User: The target is a bacterial ASCH domain-containing protein: MLALSIKQPWAWMIVSGVGRIPKDVENRNWSTKIRGEILIHASKTFDWYGLEEIREIDATVFHDIYCKFDLNVAHPATRSGEFSGIVGKATLIDCVTEYDNPWFFGPNGFRLKDSQPLPFYRFPGKPGFFDVPWPPSMSEPSDLFQVSELSDSIKQKGNQQ

The starting minibinder is: MSLARKAFEFLKKNGMLNDEDVEKKLSKFLEDGGDENVDDDDDLIQLESAFKKLQKAVEKGAPAEKLNILAVRVISLLKKIADDYEQ

A model of the two together, with the target as the first chain:
């Protein structure tokens, strides 16, 4: 099943549906003709620069993120949250260059419907759309080996917001 | 003039740089010529898109709340670019 890797907290915002206007769009520098159900993968990176944008758009979501990711902890390696794995699913219904939603930054927006959380499944991310064997095998590792690690050193393509 | 310098000067001209520490950081980045050595084309694509939206919104007289959101995005991208240069 195809997955798309998204930096936190943006992946959590998509699958949780928090806020006055839910984040139902993923921003990319590239377009796609892919449509249908996709897995939402949380990359291993937290987008610290996005926090000021989130606060300006919806302060309630900003505070929810602080609680969800335990951002008052001094050491990034001890922060909670789901990283490097599948966190949910959504239906990709359109790819647009304009969209009246505060979470659309562009230049391209992948519009999503029916987003929902799934039990966390650790899986390495890749650029673009990538295939994930789905549903998971009972013999494969699960979130039992979850590592809570935040790093800006990981290179990823596009804006993933 | 580079895209980063154009965006910075536009923010100053329109009174959208209200954080003195951010202004000093970005001014130093530009004085050091950092805008000429940006390696991340993805950040420049995002900055161009965000800057065009801000320029259009100012030209059309958009409400202050919308201008603030658009300006914060431009500022956040400039900060990211400046931080990447210093590493």
């Amino acid at each position: 099943m195809l997955a798309l890797s998204i930096k936190q907290p943006w992946a959590w915002m998509i699958v949780s549906g928090v806020g006055r206007i839910p984040k139902d769009v993923e921003n990319r520098n590239w377009s796609t003709k892919i449509r249908g159900e996709i897995l939402i993968h949380a990359s291993k990176t937290f987008d610290w620069y996005g926090l000021e944008e989130i606060r300006e758009i919806d302060a309630t979501v900003f505070h929810d993120i602080y609680c969800k990711f335990d951002l008052n902890v001094a050491h990034p390696a001890t922060r909670s949250g789901e990283f490097s794995g599948i966190v949910g699913k959504a239906t990709l219904i359109d790819c647009v260059t304009e969209y009246d939603n505060p979470w659309f930054f562009g230049p391209n927006g992948f519009r999503l419907k029916d987003s929902q959380p799934l039990p966390f499944y650790r899986f390495p991310g890749k650029p673009g759309f990538f295939d994930v064997p789905w549903p998971p095998s009972m013999s494969e590792p699960s979130d039992l080996f979850q590592v809570s690690e935040l790093s800006d050193s990981i290179k990823q393509k596009g804006n993933q917001q | 003039m580079s895209l980063a310098r154009k965006a910075f000067e536009f923010l100053k001209k329109n009174g959208m740089l209200n954080d003195e520490d951010v202004e000093k950081k970005l001014s130093k980045f530009l004085e050091d010529g950092g805008d000429e050595n940006v390696d991340d084309d993805d950040d420049l694509i995002q900055l161009e898109s965000a800057f065009k939206k801000l320029q259009k919104a100012v030209e059309k007289g958009a409400p202050a709340e919308k201008l603030n959101i658009l300006a914060v995005r431009v500022i956040s991208l400039l900060k990211k670019i400046a931080d990447d240069y210093e590493q």

All structures and outcomes here are computed, with no confirmation by experiment.

Binder N68, in helix 4, only grazes target E56. Does N68V make the binder stick better?

Model: No, predicted binding is far worse. The variant has no reliable pose, and losing such a slight contact does not readily explain why. The starting design remains the running best.

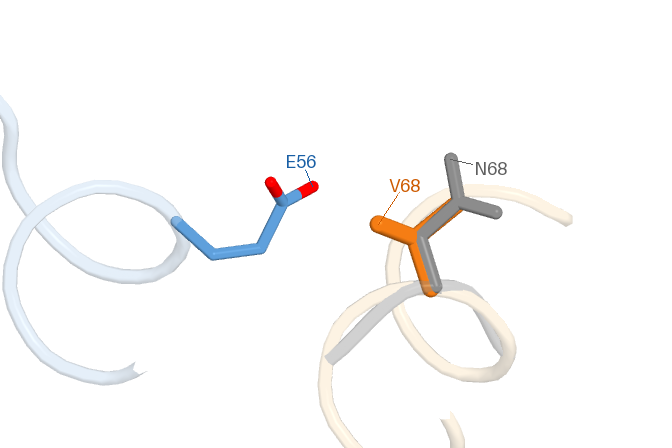
N68V laid onto the earlier design's pose near target E56, with the old side chain gray, the new one orange and target residues blue. Only one of the repeated predictions is pictured each time, with dashes for its possible hydrogen bonds; the description keeps to bonds found in a majority of the models.

User: Binder I45, in helix 3, rests on target N29. In helix 4, I69 touches target E56 and I57, S76 touches target E53, and K80 touches target Y49. Suppose I45V, I69V, S76D and K80L are present. Is this a poorer binder?

Model: Yes, a far poorer one is predicted, with no dependable placement on the target. S76D may bring a repelling negative charge next to target E53, but the four replacements cannot be judged separately.

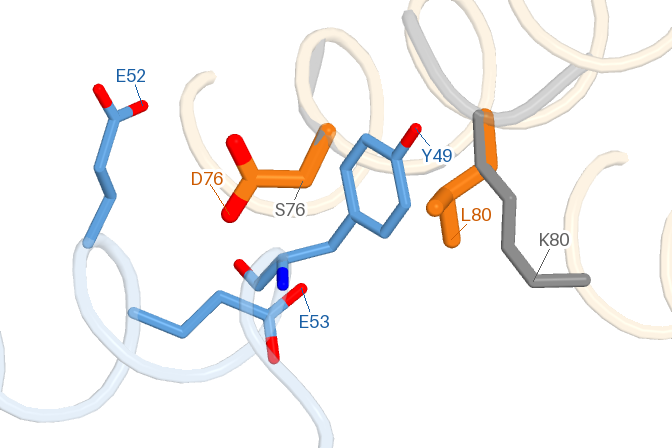
K80L and S76D laid onto the earlier pose, with target Y49, E52 and E53.

User: Is binding impaired by K80F alone, replacing the lysine that lies against target Y49?

Model: Yes, it is predicted to be severely impaired, and no convincing complex forms. An aromatic ring might seem a natural partner for tyrosine, but the site may need lysine's flexibility or charge.

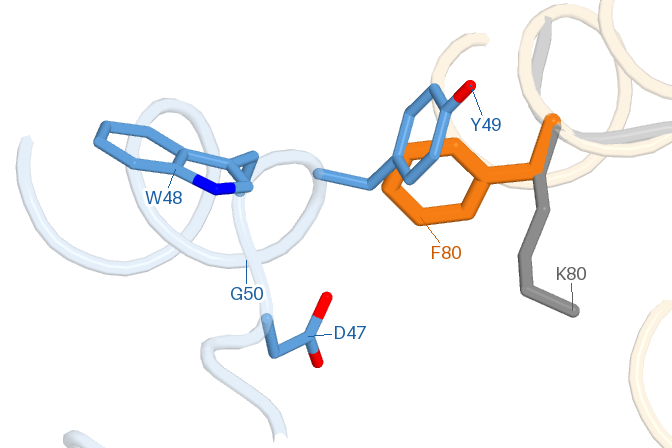
K80F laid onto the earlier pose, with target D47, W48, Y49 and G50.

User: Binder Q46, in helix 3, sits against target N159. Verdict on Q46N?

Model: Neutral in the prediction, so Q46 stays. The shorter amide only brushes target N29, G106 and P107, and binder D42 loses its backbone hydrogen bond to N29. Neither lost contact appears essential.

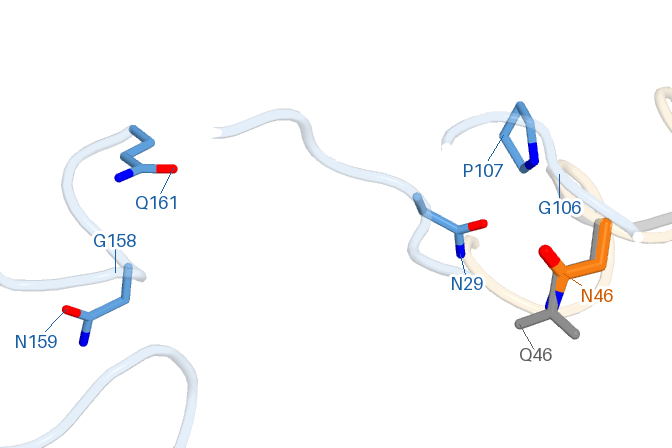
Q46N with target N29, G106, P107 and N159.

User: Binder I45 touches target N29, S49 in helix 3 grazes target F105 and P107, and K79 in helix 4 meets target Y49. Binder R73, also in helix 4, lies against target E53 and F105, forms a salt bridge with E53 and hydrogen-bonds to target Q161. Predict the effect of I45V, S49G, R73K and K79Q on complex formation.

Model: It is predicted to be strongly disfavored, with no trustworthy pose. Lysine may fail to reproduce arginine's network, and glycine may loosen helix 3, but no one replacement can be blamed.

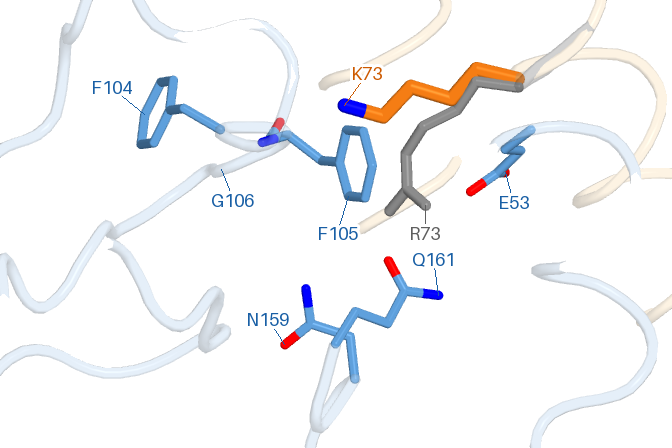
R73K laid onto the earlier pose, with target E53, F105 and Q161.

User: Binder Y85, near the end of helix 4, makes no consistent target contact. Tell me what Y85H does to affinity.

Model: It raises predicted affinity, and this variant becomes the running best. H85 has no lasting contact with the target either, so the contacts do not explain the gain.

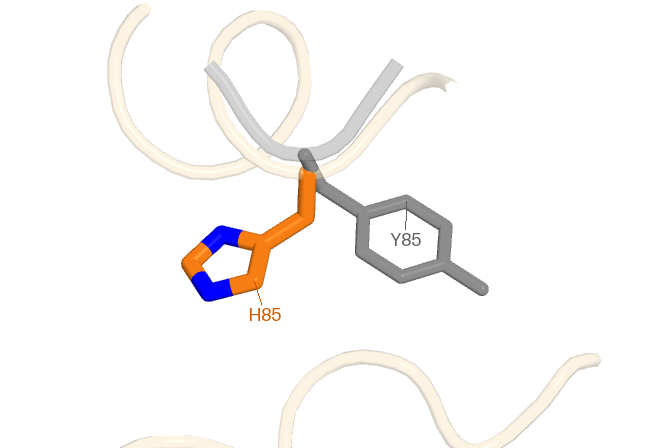
Y85H, with no target residue close enough to draw.

User: Binder K53, in helix 3, hydrogen-bonds to the backbone of target F105. Does K53L make the binder stick better?

Model: No, it makes predicted binding worse. Leucine only skims F105, although binder S49 picks up a hydrogen bond to that backbone and a contact with target P107. Position 53 probably prefers a longer side chain with a polar or charged tip.

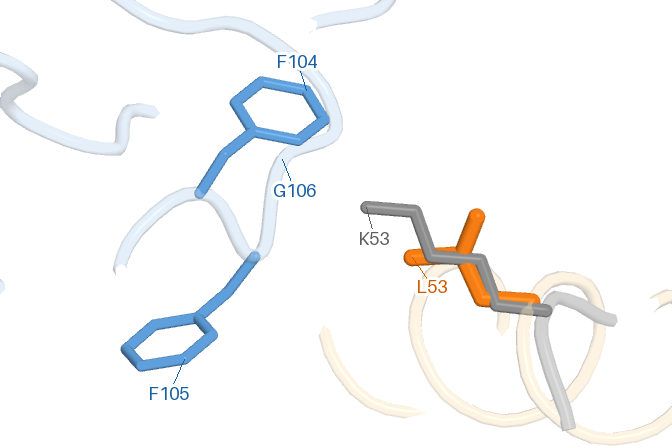
K53L with target F104, F105 and G106.

User: In the running best, binder K80 rests on target Y49 and sits near the like charge of target K7. Suppose K80W is present. Does the binder become poorer?

Model: Yes, far poorer by prediction, and it finds no settled pose. Any relief from charge repulsion seems outweighed, perhaps because a bulky, rigid ring fits badly here, as phenylalanine also suggests.

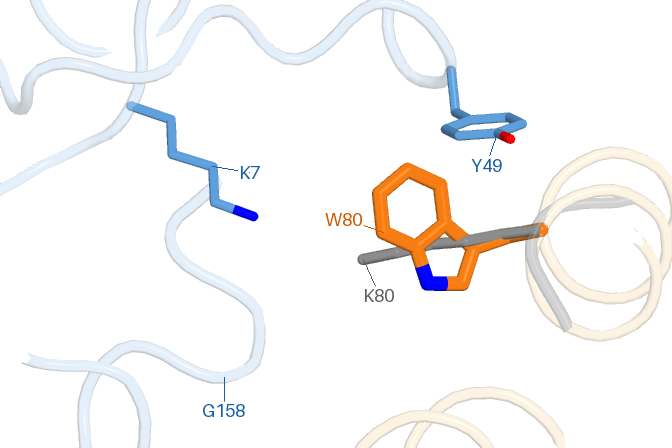
K80W laid onto the earlier pose, with target K7, Y49 and G158.

User: Is binding impaired by K53R, which replaces the lysine bonded to the backbone of target F105?

Model: Not at all; predicted binding is enhanced, and K53R joins Y85H in the running best. Arginine trades that hydrogen bond for contact with target F104, while binder S49 settles against target P107. Unlike leucine, arginine keeps both reach and positive charge, and its flat tip may suit the aromatic neighbor.

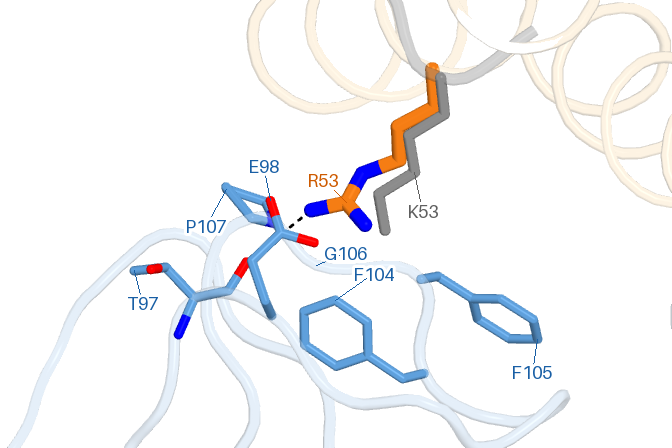
K53R with target E98, F104, F105 and P107.

User: Binder S49 now lies against target P107. Verdict on S49A?

Model: Neutral, as modelled, so S49 stays. Alanine still touches P107, which binder I45 now reaches too, while binder K79 and D83 lose their packing against target Y49. The serine hydroxyl seems dispensable.

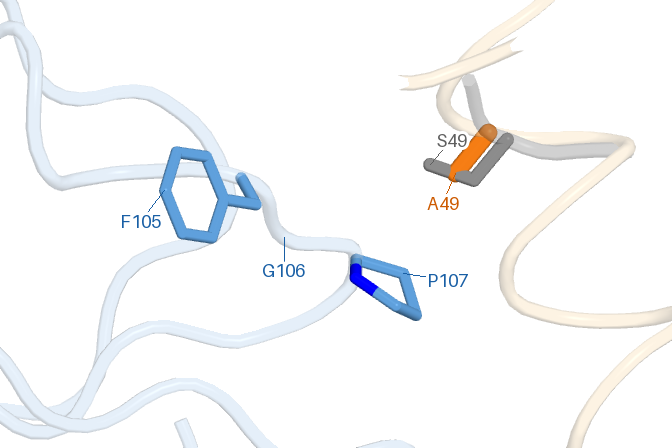
S49A with target F105, G106 and P107.

User: Predict the effect on complex formation of K80M, at the lysine beside target Y49 and K7.

Model: Complex formation is predicted to be disfavored. Methionine keeps the Y49 contact and removes the like-charge pairing, but binder D42 loses a hydrogen bond to target N29. Since even a flexible chain of similar length falls short, lysine's charged end probably contributes.

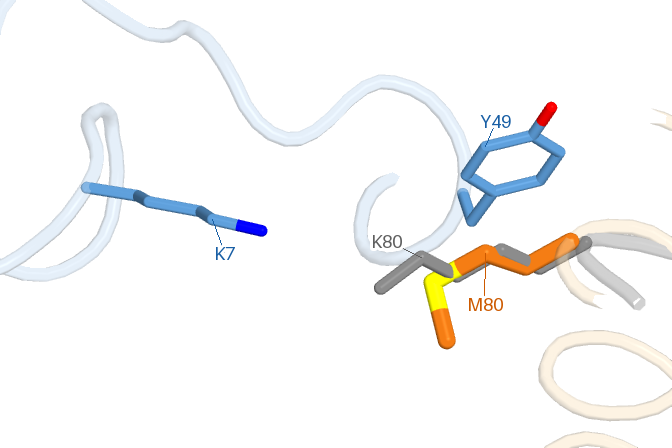
K80M with target K7 and Y49.

User: Binder N18, in a loop, and K60, in helix 3, have no stable target contacts. In helix 4, N68 now rests on target E56, and V72 lies against target E52, E53 and E56. Tell me what N18K, K60E, N68R and V72T together do to affinity.

Model: They raise computed affinity, and all four enter the running best. R68 keeps the E56 contact and adds a salt bridge to it, T72 touches the same three glutamates, and K18 and E60 remain unengaged. Binder D42 loses a hydrogen bond to target N29, and binder K80 is no longer close to target K7. A positive charge and a hydroxyl plausibly suit this acidic helix, though no replacement is tested alone.

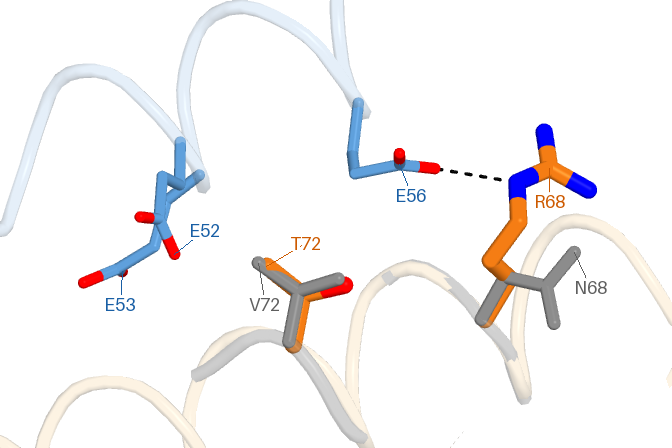
V72T and N68R with target E52, E53 and E56.

User: Binder D83, in helix 4, touches target Y49 and hydrogen-bonds to it. Does D83K make the binder stick better?

Model: No, modelled binding gets worse. Lysine still touches Y49 but loses the hydrogen bond, and binder K80 is again near target K7. Aspartate is probably useful as an acceptor for the tyrosine hydroxyl.

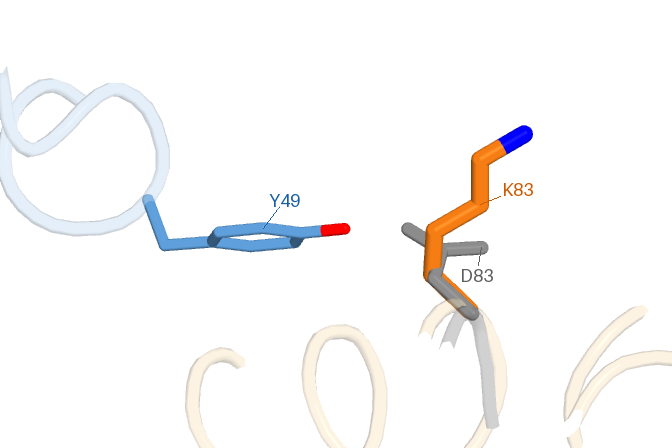
D83K with target Y49.

User: Suppose R73F replaces the arginine linking target E53, F105 and Q161. Is the binder poorer?

Model: Yes, it is expected to be far poorer, with no reliable bound arrangement. Phenylalanine can supply neither the salt bridge to E53 nor the hydrogen bond to Q161, which likely accounts for the loss.

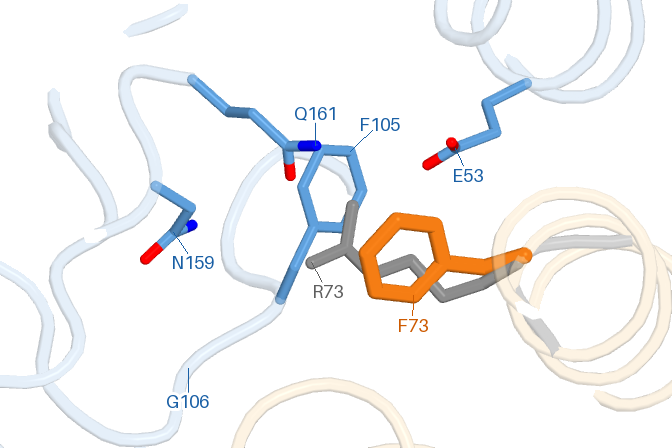
R73F laid onto the earlier pose, with target E53, F105 and Q161.

User: Binder I45 still rests on target N29. Is binding impaired by I45V alone?

Model: No, predicted binding is preserved, and the running best keeps I45. Valine maintains the N29 contact with one carbon fewer. This hints that the earlier losses involving I45V come from its companion replacements, although the background differs.

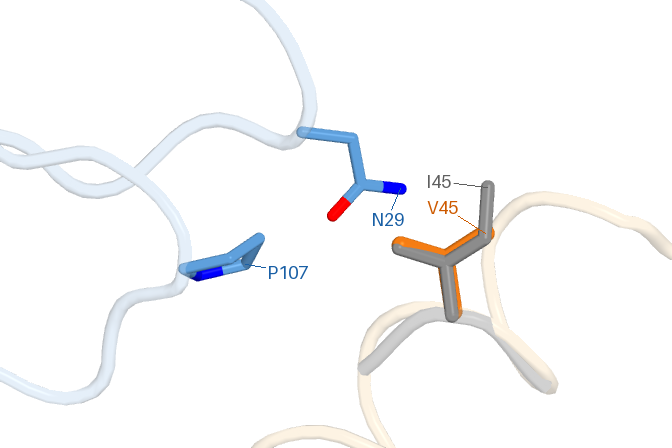
I45V with target N29 and P107.

User: Binder I45, Q46 and S49 touch target N29, N159 and P107 respectively, while binder E65, in helix 4, has no regular partner. Verdict on I45M, Q46H, S49L and E65Q?

Model: Strongly detrimental in the prediction. M45 touches target N29 and P107, H46 hydrogen-bonds to N29, L49 meets target G106 and P107, and Q65 grazes target E56. Binder D42 swaps its backbone hydrogen bond to N29 for another to the same residue. Binder R53 gains a bond to the backbone of target F105, but loses both its contact with target F104 and the salt bridge to target E98 that it has in the running best. Larger side chains may shift helix 3, though their individual effects are unresolved.

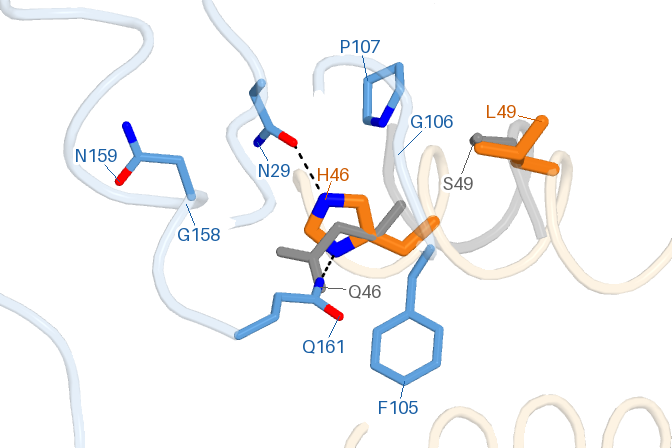
Q46H and S49L with target N29, G106, P107 and N159.

User: Binder S76 sits against target E53. Predict the effect of S76I on complex formation.

Model: It is predicted to leave complex formation about the same, so S76 stays. Isoleucine contacts target Y49 and E52 instead. Binder D42 gains a hydrogen bond to target N29, and binder R68 gains one to the backbone of target E56. However, binder R68, T72 and K79 lose packing against target E56, E52 and Y49 respectively, so gains and losses may cancel.

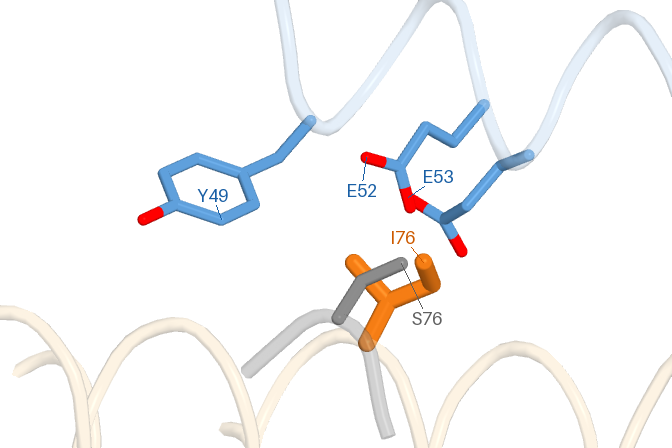
S76I with target Y49, E52 and E53.

User: Which design is best overall?

Model: The one carrying N18K, K53R, K60E, N68R, V72T and Y85H: MSLARKAFEFLKKNGMLKDEDVEKKLSKFLEDGGDENVDDDDDLIQLESAFKRLQKAVEEGAPAEKLRILATRVISLLKKIADDHEQ

It is predicted to bind far better than the start, and its interface is modelled with confidence.

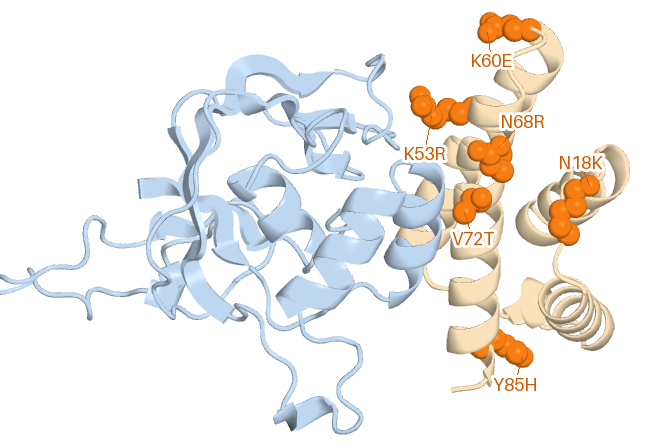
The whole final complex, with the target pale blue, the binder pale orange and side chains that differ from the start as orange spheres.

User: What does this target want from a binder?

Model: The predictions favor long, positive side chains on helix 4 facing the target's acidic helix. Binder R68, R73 and K79 form salt bridges with target E56, E53 and E52 respectively, with binder T72 among those glutamates and I69 against target I57. Beside target Y49, they favor lysine at binder position 80 and a hydrogen-bond acceptor such as aspartate at 83.

On helix 3, they favor arginine at 53, reaching target E98 and F104, while binder D42, I45, Q46 and S49 line the target's loops. Conservative replacements at 45, 46 and 49 are individually tolerated without benefit, as is isoleucine at 76.

They argue against valine at 68, leucine at 53, phenylalanine at 73, lysine at 83 and hydrophobic residues at 80, especially aromatic ones. Reworking 45, 46 and 49 together with longer or bulkier side chains also looks risky, even when it creates new contacts.